# Minibinder mutants against cellular retinoic acid-binding protein 2

Target, cellular retinoic acid-binding protein 2: MPNFSGNWKIIRSENFEEMLKALGVNMMMRKIAVAAASKPAVEIKQENDTFYIKTSTTVRTTEINFKIGEEFEEQTVDGRPCKSLVKWESGNKMVCEQRLLKGEGPKTSWSRELTNDGELILTMTADDVVCTRVYVRE

Starting binder: GPPGETPEERRERERRERAQKIRDLKAILAIAIKQARDLKQGKLPEPATEADYQQVVNAIREPRRLIREAKQP

Backbone model:
Amino acid sequence: MPNFSGNWKIIRSENFEEMLKALGVNMMMRKIAVAAASKPAVEIKQENDTFYIKTSTTVRTTEINFKIGEEFEEQTVDGRPCKSLVKWESGNKMVCEQRLLKGEGPKTSWSRELTNDGELILTMTADDVVCTRVYVRE
Amino acid sequence: GPPGETPEERRERERRERAQKIRDLKAILAIAIKQARDLKQGKLPEPATEADYQQVVNAIREPRRLIREAKQP
Repeated sequence: MPNFSGNWKIIRSENFEEMLKALGVNMMMRKIAVAAASKPAVEIKQENDTFYIKTSTTVRTTEINFKIGEEFEEQTVDGRPCKSLVKWESGNKMVCEQRLLKGEGPKTSWSRELTNDGELILTMTADDVVCTRVYVRE
Repeated sequence: GPPGETPEERRERERRERAQKIRDLKAILAIAIKQARDLKQGKLPEPATEADYQQVVNAIREPRRLIREAKQP
């Protein structure tokens, strides 16, 4: 069974600004966010189906704790509080569906997948726009 | 730190990493300041609201704090 634990650094990012636009982030804040979120570092601790994930950028650190199959609260990528539920799609891929706690907005989700060659692929989706970020262990 | 790194090498690496963090923070700050200035001068390509301006002003605060913190001895 693959294990997601480790310290991960980003090597590739696609469509991050486009996803923020789909989420309704204004142009000024998109330019800031692209710069501010350009070098994320990710620490994952996994014990069975229980996960801790810390994401650190130059300006912000976020932390989530969850168990597969149990709802938890987090924020969408543009910062709106939501309920998230993560399920295994396969032995090496988990998928999270999100619903906003308040209000309406684009449908969001994310997935994290370990590849056979040791990459961690984060996919974040806002309606039909897909952002992909790829990490390797440090 | 890297295997075999001396205490002197660790201090130099940490100085380089801190300097790079300050450069990255200054780049973020410069973008945010330019956005705020362009809005006030009517130079943005899209209309912006007072709420949009306030978001940019708030976004300046954290990089400034982090730069100040990183420069402390």

All structures and outcomes here are computed predictions, and none has been measured in a lab.

## Asp24Gly + Ala48Arg

In the starting binder, the initial reference, Asp24 in helix 1 forms a salt bridge with target Lys39, and loop residue Ala48 grazes target Met28. The mutant shows a large predicted loss. Gly24 only brushes target Thr58, Arg48 finds no steady partner, and binder Ile31 and Ala32 lose their packing. Removing the salt bridge and putting flexible glycine in a helix may both hurt, though neither mutation is tested alone.

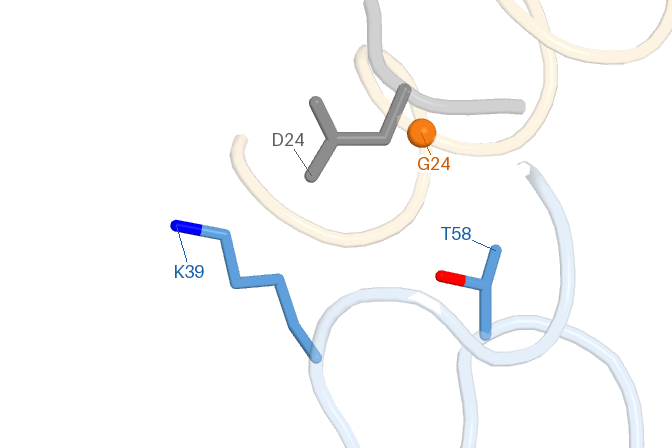
Asp24Gly near target Lys39 and Thr58, with the old side chain gray, the new one orange and target residues blue. In every panel, a dashed line is a polar contact in that particular model; only those that persist from model to model count as bonds in the text.

## Pro45Met + Asp52Ser

The binder's loop residue Pro45 rests against target Met27, while Asp52 in helix 2 hydrogen-bonds to target Asn26. Replacing both brings a large predicted loss. The new side chains hardly reach the target, and the hydrogen bond disappears. Binder Glu46 gains contact with target Asn26 and Met27, apparently too little to compensate.

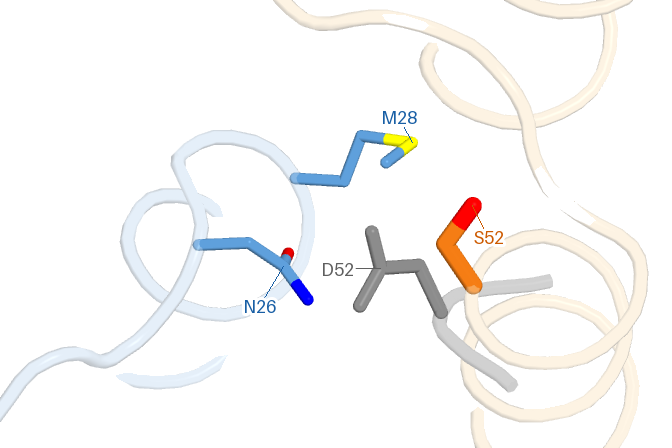
Asp52Ser beside target Asn26 and Met28.

## Glu46Trp

Glu46, in the binder's loop, only skims target Met27. Tryptophan here gives a predicted loss. It lies against target Met27 and Met28, but packing is lost between binder Asp52 and target Asn26, and between binder Val56 and target Ile32. The bulky ring may make its contacts at the expense of helix 2.

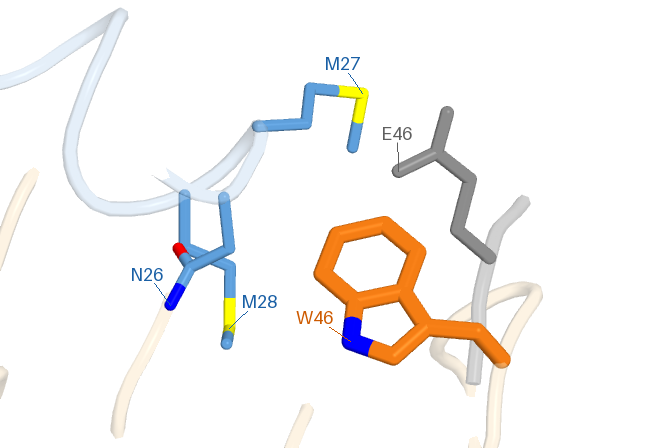
Glu46Trp with target Asn26, Met27 and Met28.

## Val56Ala

Val56 in the binder's helix 2 touches target Met28 and Ile32. Alanine produces a large predicted gain, and this mutant becomes the reference. Ala56 keeps only the Met28 contact. Binder Gln35 now hydrogen-bonds to the target's Met28 backbone, and binder Glu46 and Ala48 meet target Met27 and Met28 respectively, while Ile31, Leu39 and Leu44 of the binder give up some packing. The smaller side chain may let the binder settle differently.

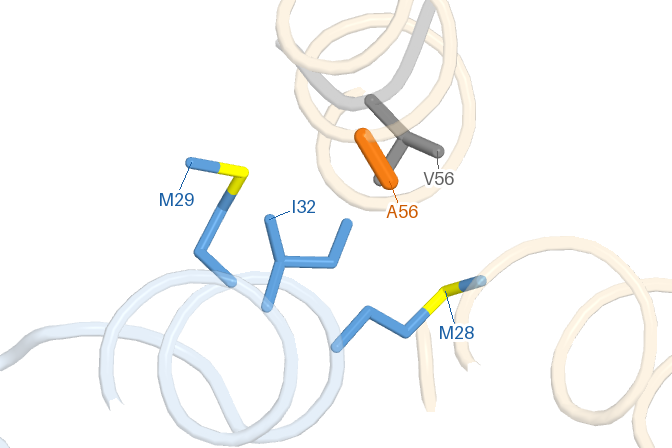
Val56Ala facing target Met28, Met29 and Ile32.

## Ile28Leu

Binder Ile28, in helix 1, covers target Ala35 and Ala36. The swap to leucine is a predicted loss. Leu28 reaches the same alanines, but binder Ile31 slips off target Lys31 and binder Pro45 off target Met27. Isoleucine's branching probably seats the helix better over these small residues.

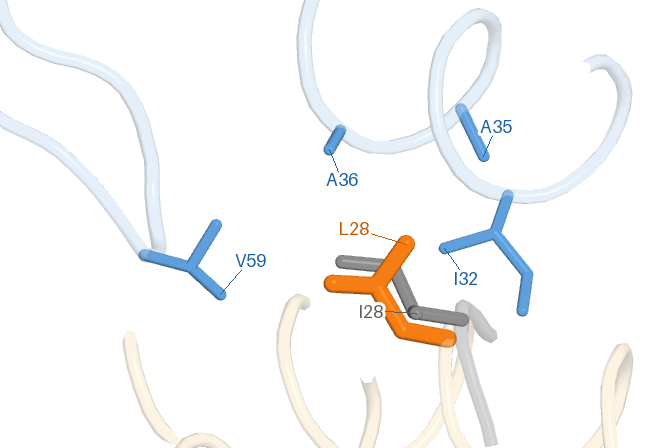
Ile28Leu among target Ile32, Ala35, Ala36 and Val59.

## Glu46Asp

In the current reference, binder Glu46 forms salt bridges with target Lys21 and Arg30 and lies along target Met27. A large predicted loss follows its change to aspartate. Asp46 makes only glancing contact with Met27 and Arg30, and binder Gln35 loses its hydrogen bond. The charge is unchanged, so the shorter reach is the likely cause.

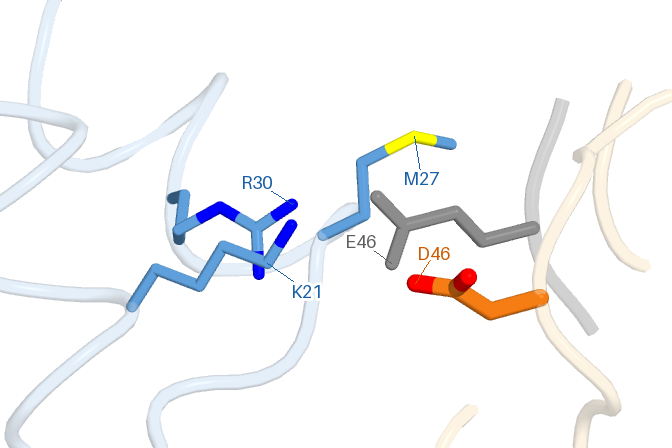
Glu46Asp near target Lys21, Met27 and Arg30.

## Ile31Glu + Ala56Asn

Binder Ile31 in helix 1 leans on target Lys31, and binder Ala56 on target Met28. Together the mutations cause a large predicted loss. Both new residues keep those partners, but binder Gln35 loses its hydrogen bond, and binder Tyr53 and Pro63 their packing. Polar groups may suit this largely hydrophobic surface poorly, though the two effects cannot be separated.

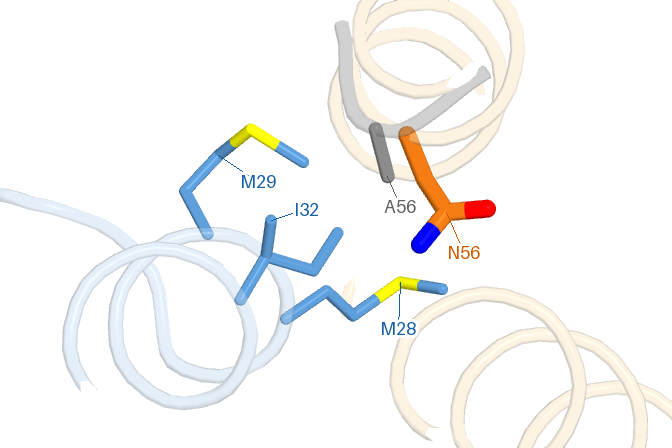
Ala56Asn with target Met28, Met29 and Ile32.

## Leu39Tyr + Pro63Leu

Binder Leu39 in helix 1 now has no steady target contact, while Pro63 in helix 2 touches target Val59. The pair yields a predicted gain and joins Val56Ala in the reference. Tyr39 reaches target Met28, whereas Leu63 only grazes Val59. Binder Ile28 regains target Thr58 and binder Leu44 shifts from target Met27 to Met28, although some other Met28 contacts go. The ring's packing, the removal of a helical proline, or both could explain the gain.

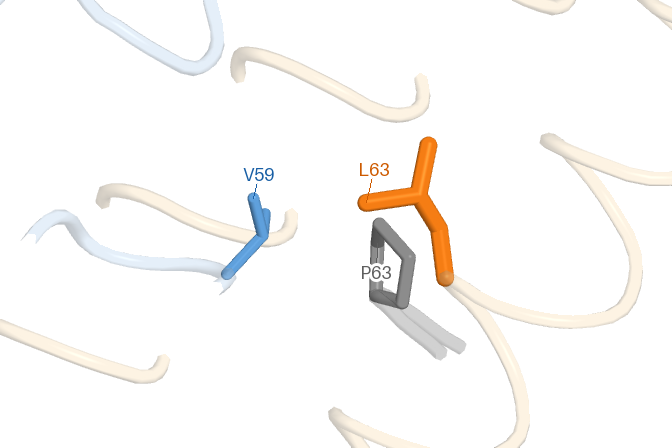
Pro63Leu beside target Val59.

## Gln35Val + Tyr39Ile

Gln35 and Tyr39 in the binder's helix 1 both meet target Met28, and Gln35 also touches target Lys31. The result is a large predicted loss. Both replacements still contact Met28, and Val35 trades Lys31 for target Ile32. The contacts explain little, but β-branched residues may strain the helix here.

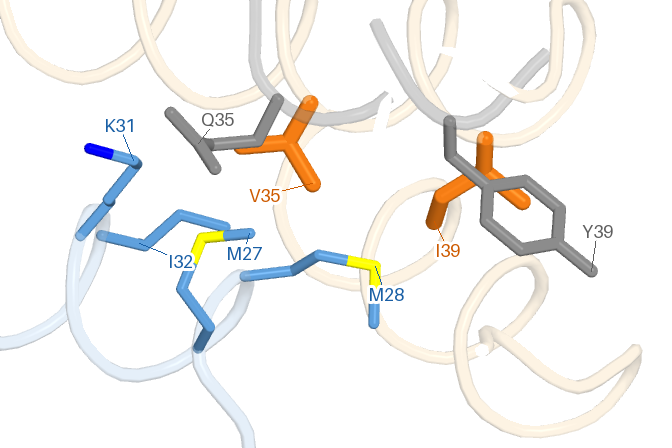
Gln35Val + Tyr39Ile with target Met27, Met28, Lys31 and Ile32.

## Gln35Asp

Binder Gln35, lying against target Met28 and Lys31, becomes aspartate. The prediction is essentially unchanged. Asp35 only brushes these residues and target Met27, which binder Leu44 now contacts. Close packing at position 35 seems dispensable.

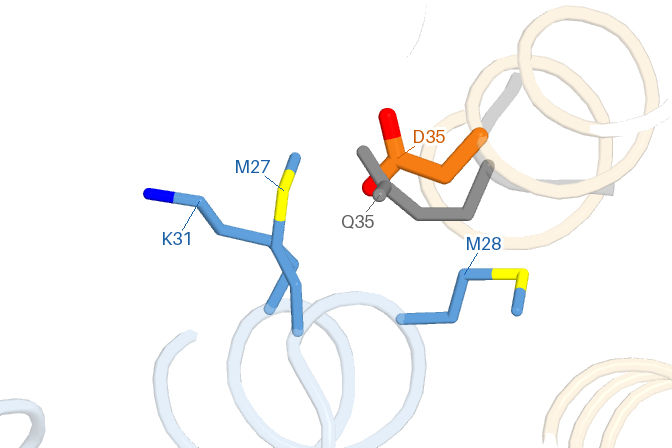
Gln35Asp near target Met27, Met28 and Lys31.

## Ile31Leu

Leucine replaces binder Ile31, which rests on target Lys31. Neither gain nor loss is predicted. Leu31 keeps that contact, though binder Asp24 leaves target Thr58. Either hydrophobic isomer can apparently lie along the lysine's hydrocarbon stem.

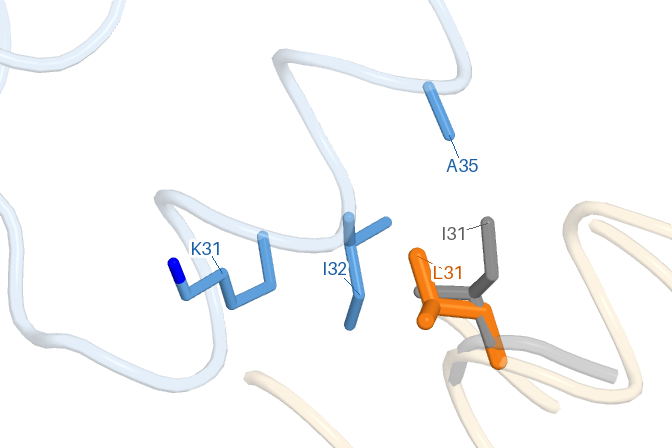
Ile31Leu with target Lys31, Ile32 and Ala35.

## Tyr53Ile

Tyr53 in the binder's helix 2 makes only marginal contact with target Met28. Isoleucine is predicted to be neutral. It sits more firmly against Met28, which suggests that extra packing here adds little.

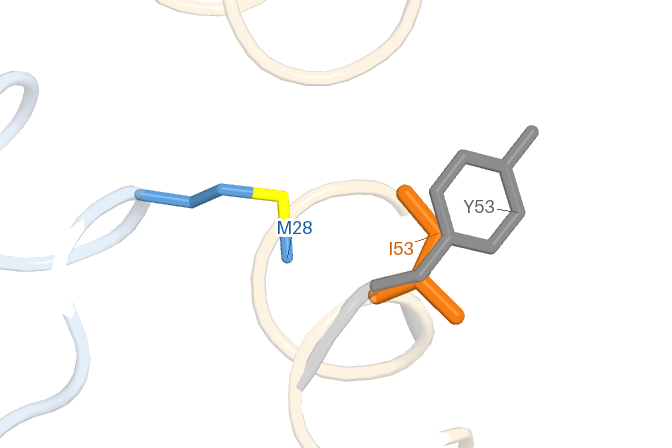
Tyr53Ile beside target Met28.

## Ile31Leu + Gln35Leu

Binder Ile31 and Gln35 share target Lys31, with Gln35 also on target Met28. The double mutant is predicted to be about level with the reference. The leucines keep these contacts and Leu35 adds target Ile32, while binder Glu46 loses its salt bridge to target Lys21. These changes may offset each other.

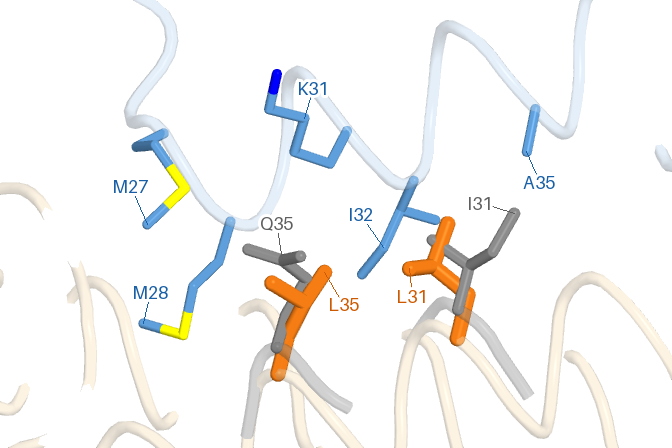
Ile31Leu + Gln35Leu among target Met27, Met28, Lys31, Ile32 and Ala35.

## Pro45Asp + Ala56Val

Binder Pro45 contacts target Met27, and binder Ala56 target Met28. Mutating both leaves the prediction about the same. Asp45 largely lets go of Met27, binder Leu44 takes it up, and Val56 spans target Met28, Met29 and Ile32. Alanine's earlier advantage over valine may therefore depend on the surrounding sequence, or Asp45 may mask a cost.

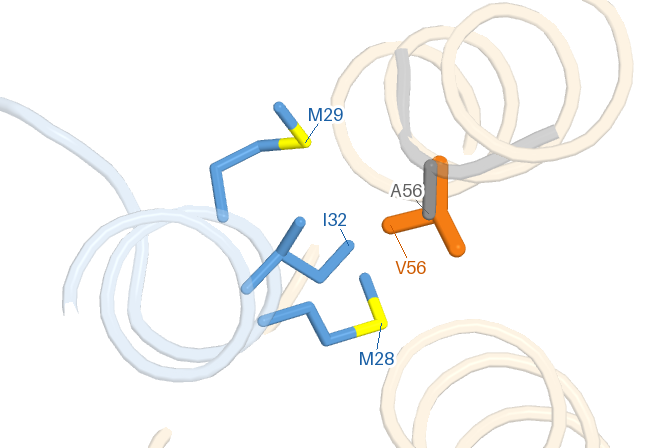
Ala56Val facing target Met28, Met29 and Ile32.

## Ala56Phe

Binder Ala56, touching only target Met28, becomes phenylalanine. This registers as a predicted loss. The ring extends to target Met29 and Ile32, but binder Ala32 loses Ile32 and binder Asp52 its hydrogen bond to target Asn26. So much bulk probably pushes neighboring contacts apart.

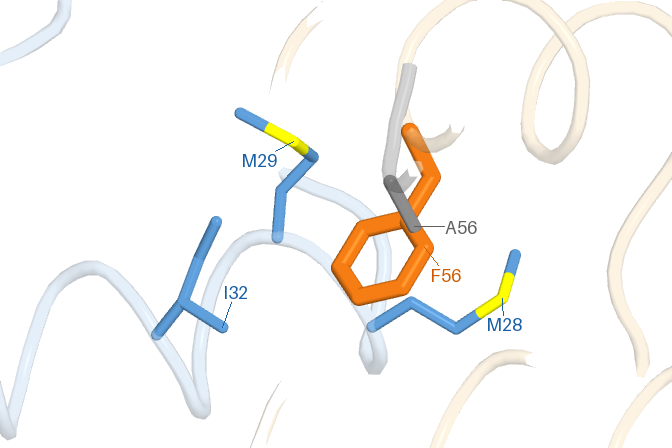
Ala56Phe with target Met28, Met29 and Ile32.

## Gln35Phe + Thr49Gly

Binder Gln35 sits against target Met28 and Lys31, and Thr49 in the binder's loop skims Met28. The predicted loss is large. Phe35 contacts target Met27 and Met28, Gly49 has no steady partner, and binder Ile28 moves off target Ala35 and Thr58 toward Ile32. The ring may displace helix 1, or glycine may loosen the loop.

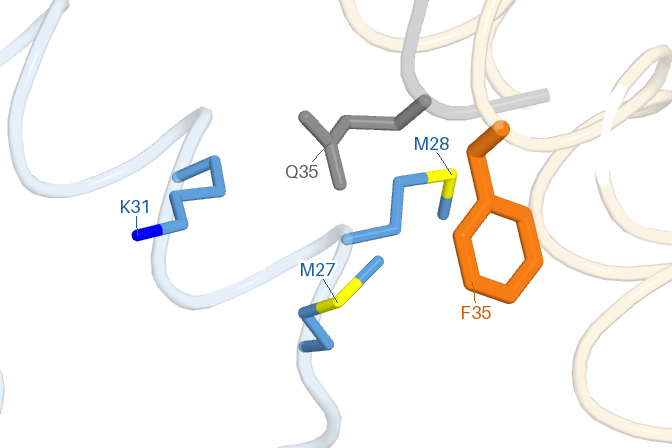
Gln35Phe near target Met27, Met28 and Lys31.

## Asp24Leu + Glu46Gln

Binder Asp24 forms a salt bridge with target Lys39, as binder Glu46 does with target Lys21 and Arg30. Removing both charges leads to a predicted loss. Leu24 still touches target Thr58 and Gln46 target Met27, but the salt bridges vanish and binder Ala56 leaves target Met28. Lost charge pairing is the likely cause, with each position's share unknown.

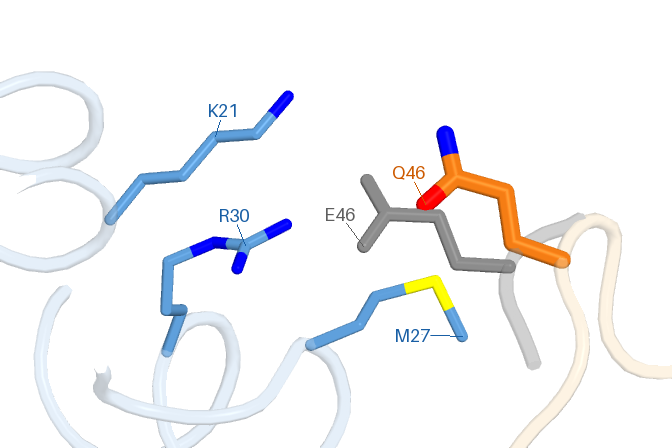
Glu46Gln with target Lys21, Met27 and Arg30.

## Gln35Lys

Lysine takes the place of binder Gln35 against target Met28 and Lys31. No appreciable change is predicted. Lys35 keeps both partners, and binder Leu44 adds target Met27. Since aspartate is also tolerated, charge seems to matter little here.

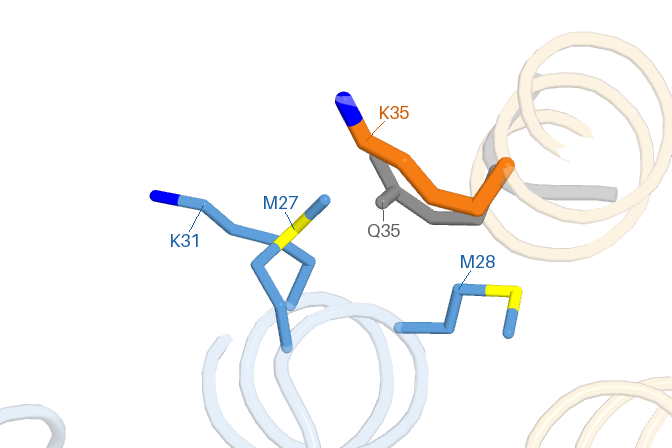
Gln35Lys beside target Met27, Met28 and Lys31.

## Val56Ala + Leu39Tyr + Pro63Leu

The best design carries these three mutations, with a large predicted gain over the start and a confidently modelled interface.

Final binder: GPPGETPEERRERERRERAQKIRDLKAILAIAIKQARDYKQGKLPEPATEADYQQAVNAIRELRRLIREAKQP

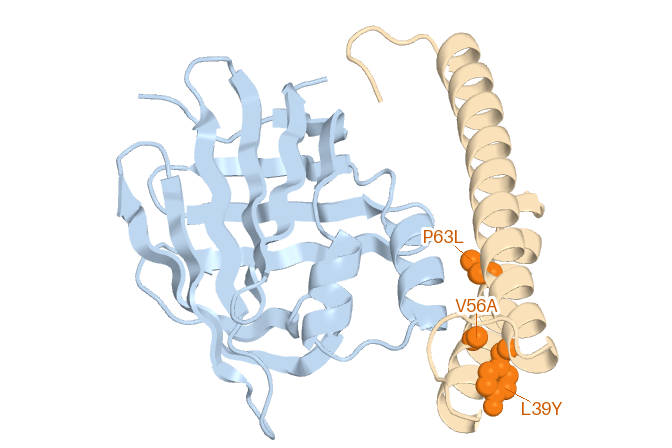
The final complex, with the target pale blue, the binder pale orange and the side chains from Leu39Tyr, Val56Ala and Pro63Leu as orange spheres.

The predictions favor a hydrophobic binder face flanked by acidic residues. Binder Ile28 covers target Ala35, Ala36 and Thr58, and binder Ala32 and Ala59 meet target Ile32. Binder Tyr39, Leu44 and Ala56 gather around target Met28, while binder Leu25 and Leu66 touch target Thr58 and Val59. Among the polar contacts, binder position 46 does best with glutamate, which is long enough to reach target Lys21 and Arg30. Binder Asp24 pairs with target Lys39, and binder Asp52 and Gln55 hydrogen-bond to target Asn26, though the aspartates are tested only in double mutants and Gln55 not at all.

The predictions also favor a small residue at binder position 56, with valine tolerated in one combination. They allow leucine at 31, isoleucine at 53, and aspartate, lysine or leucine at 35. They disfavor bulky rings at 46 and 56, a shorter acid at 46 and leucine at 28, even where the new side chain keeps or adds contacts.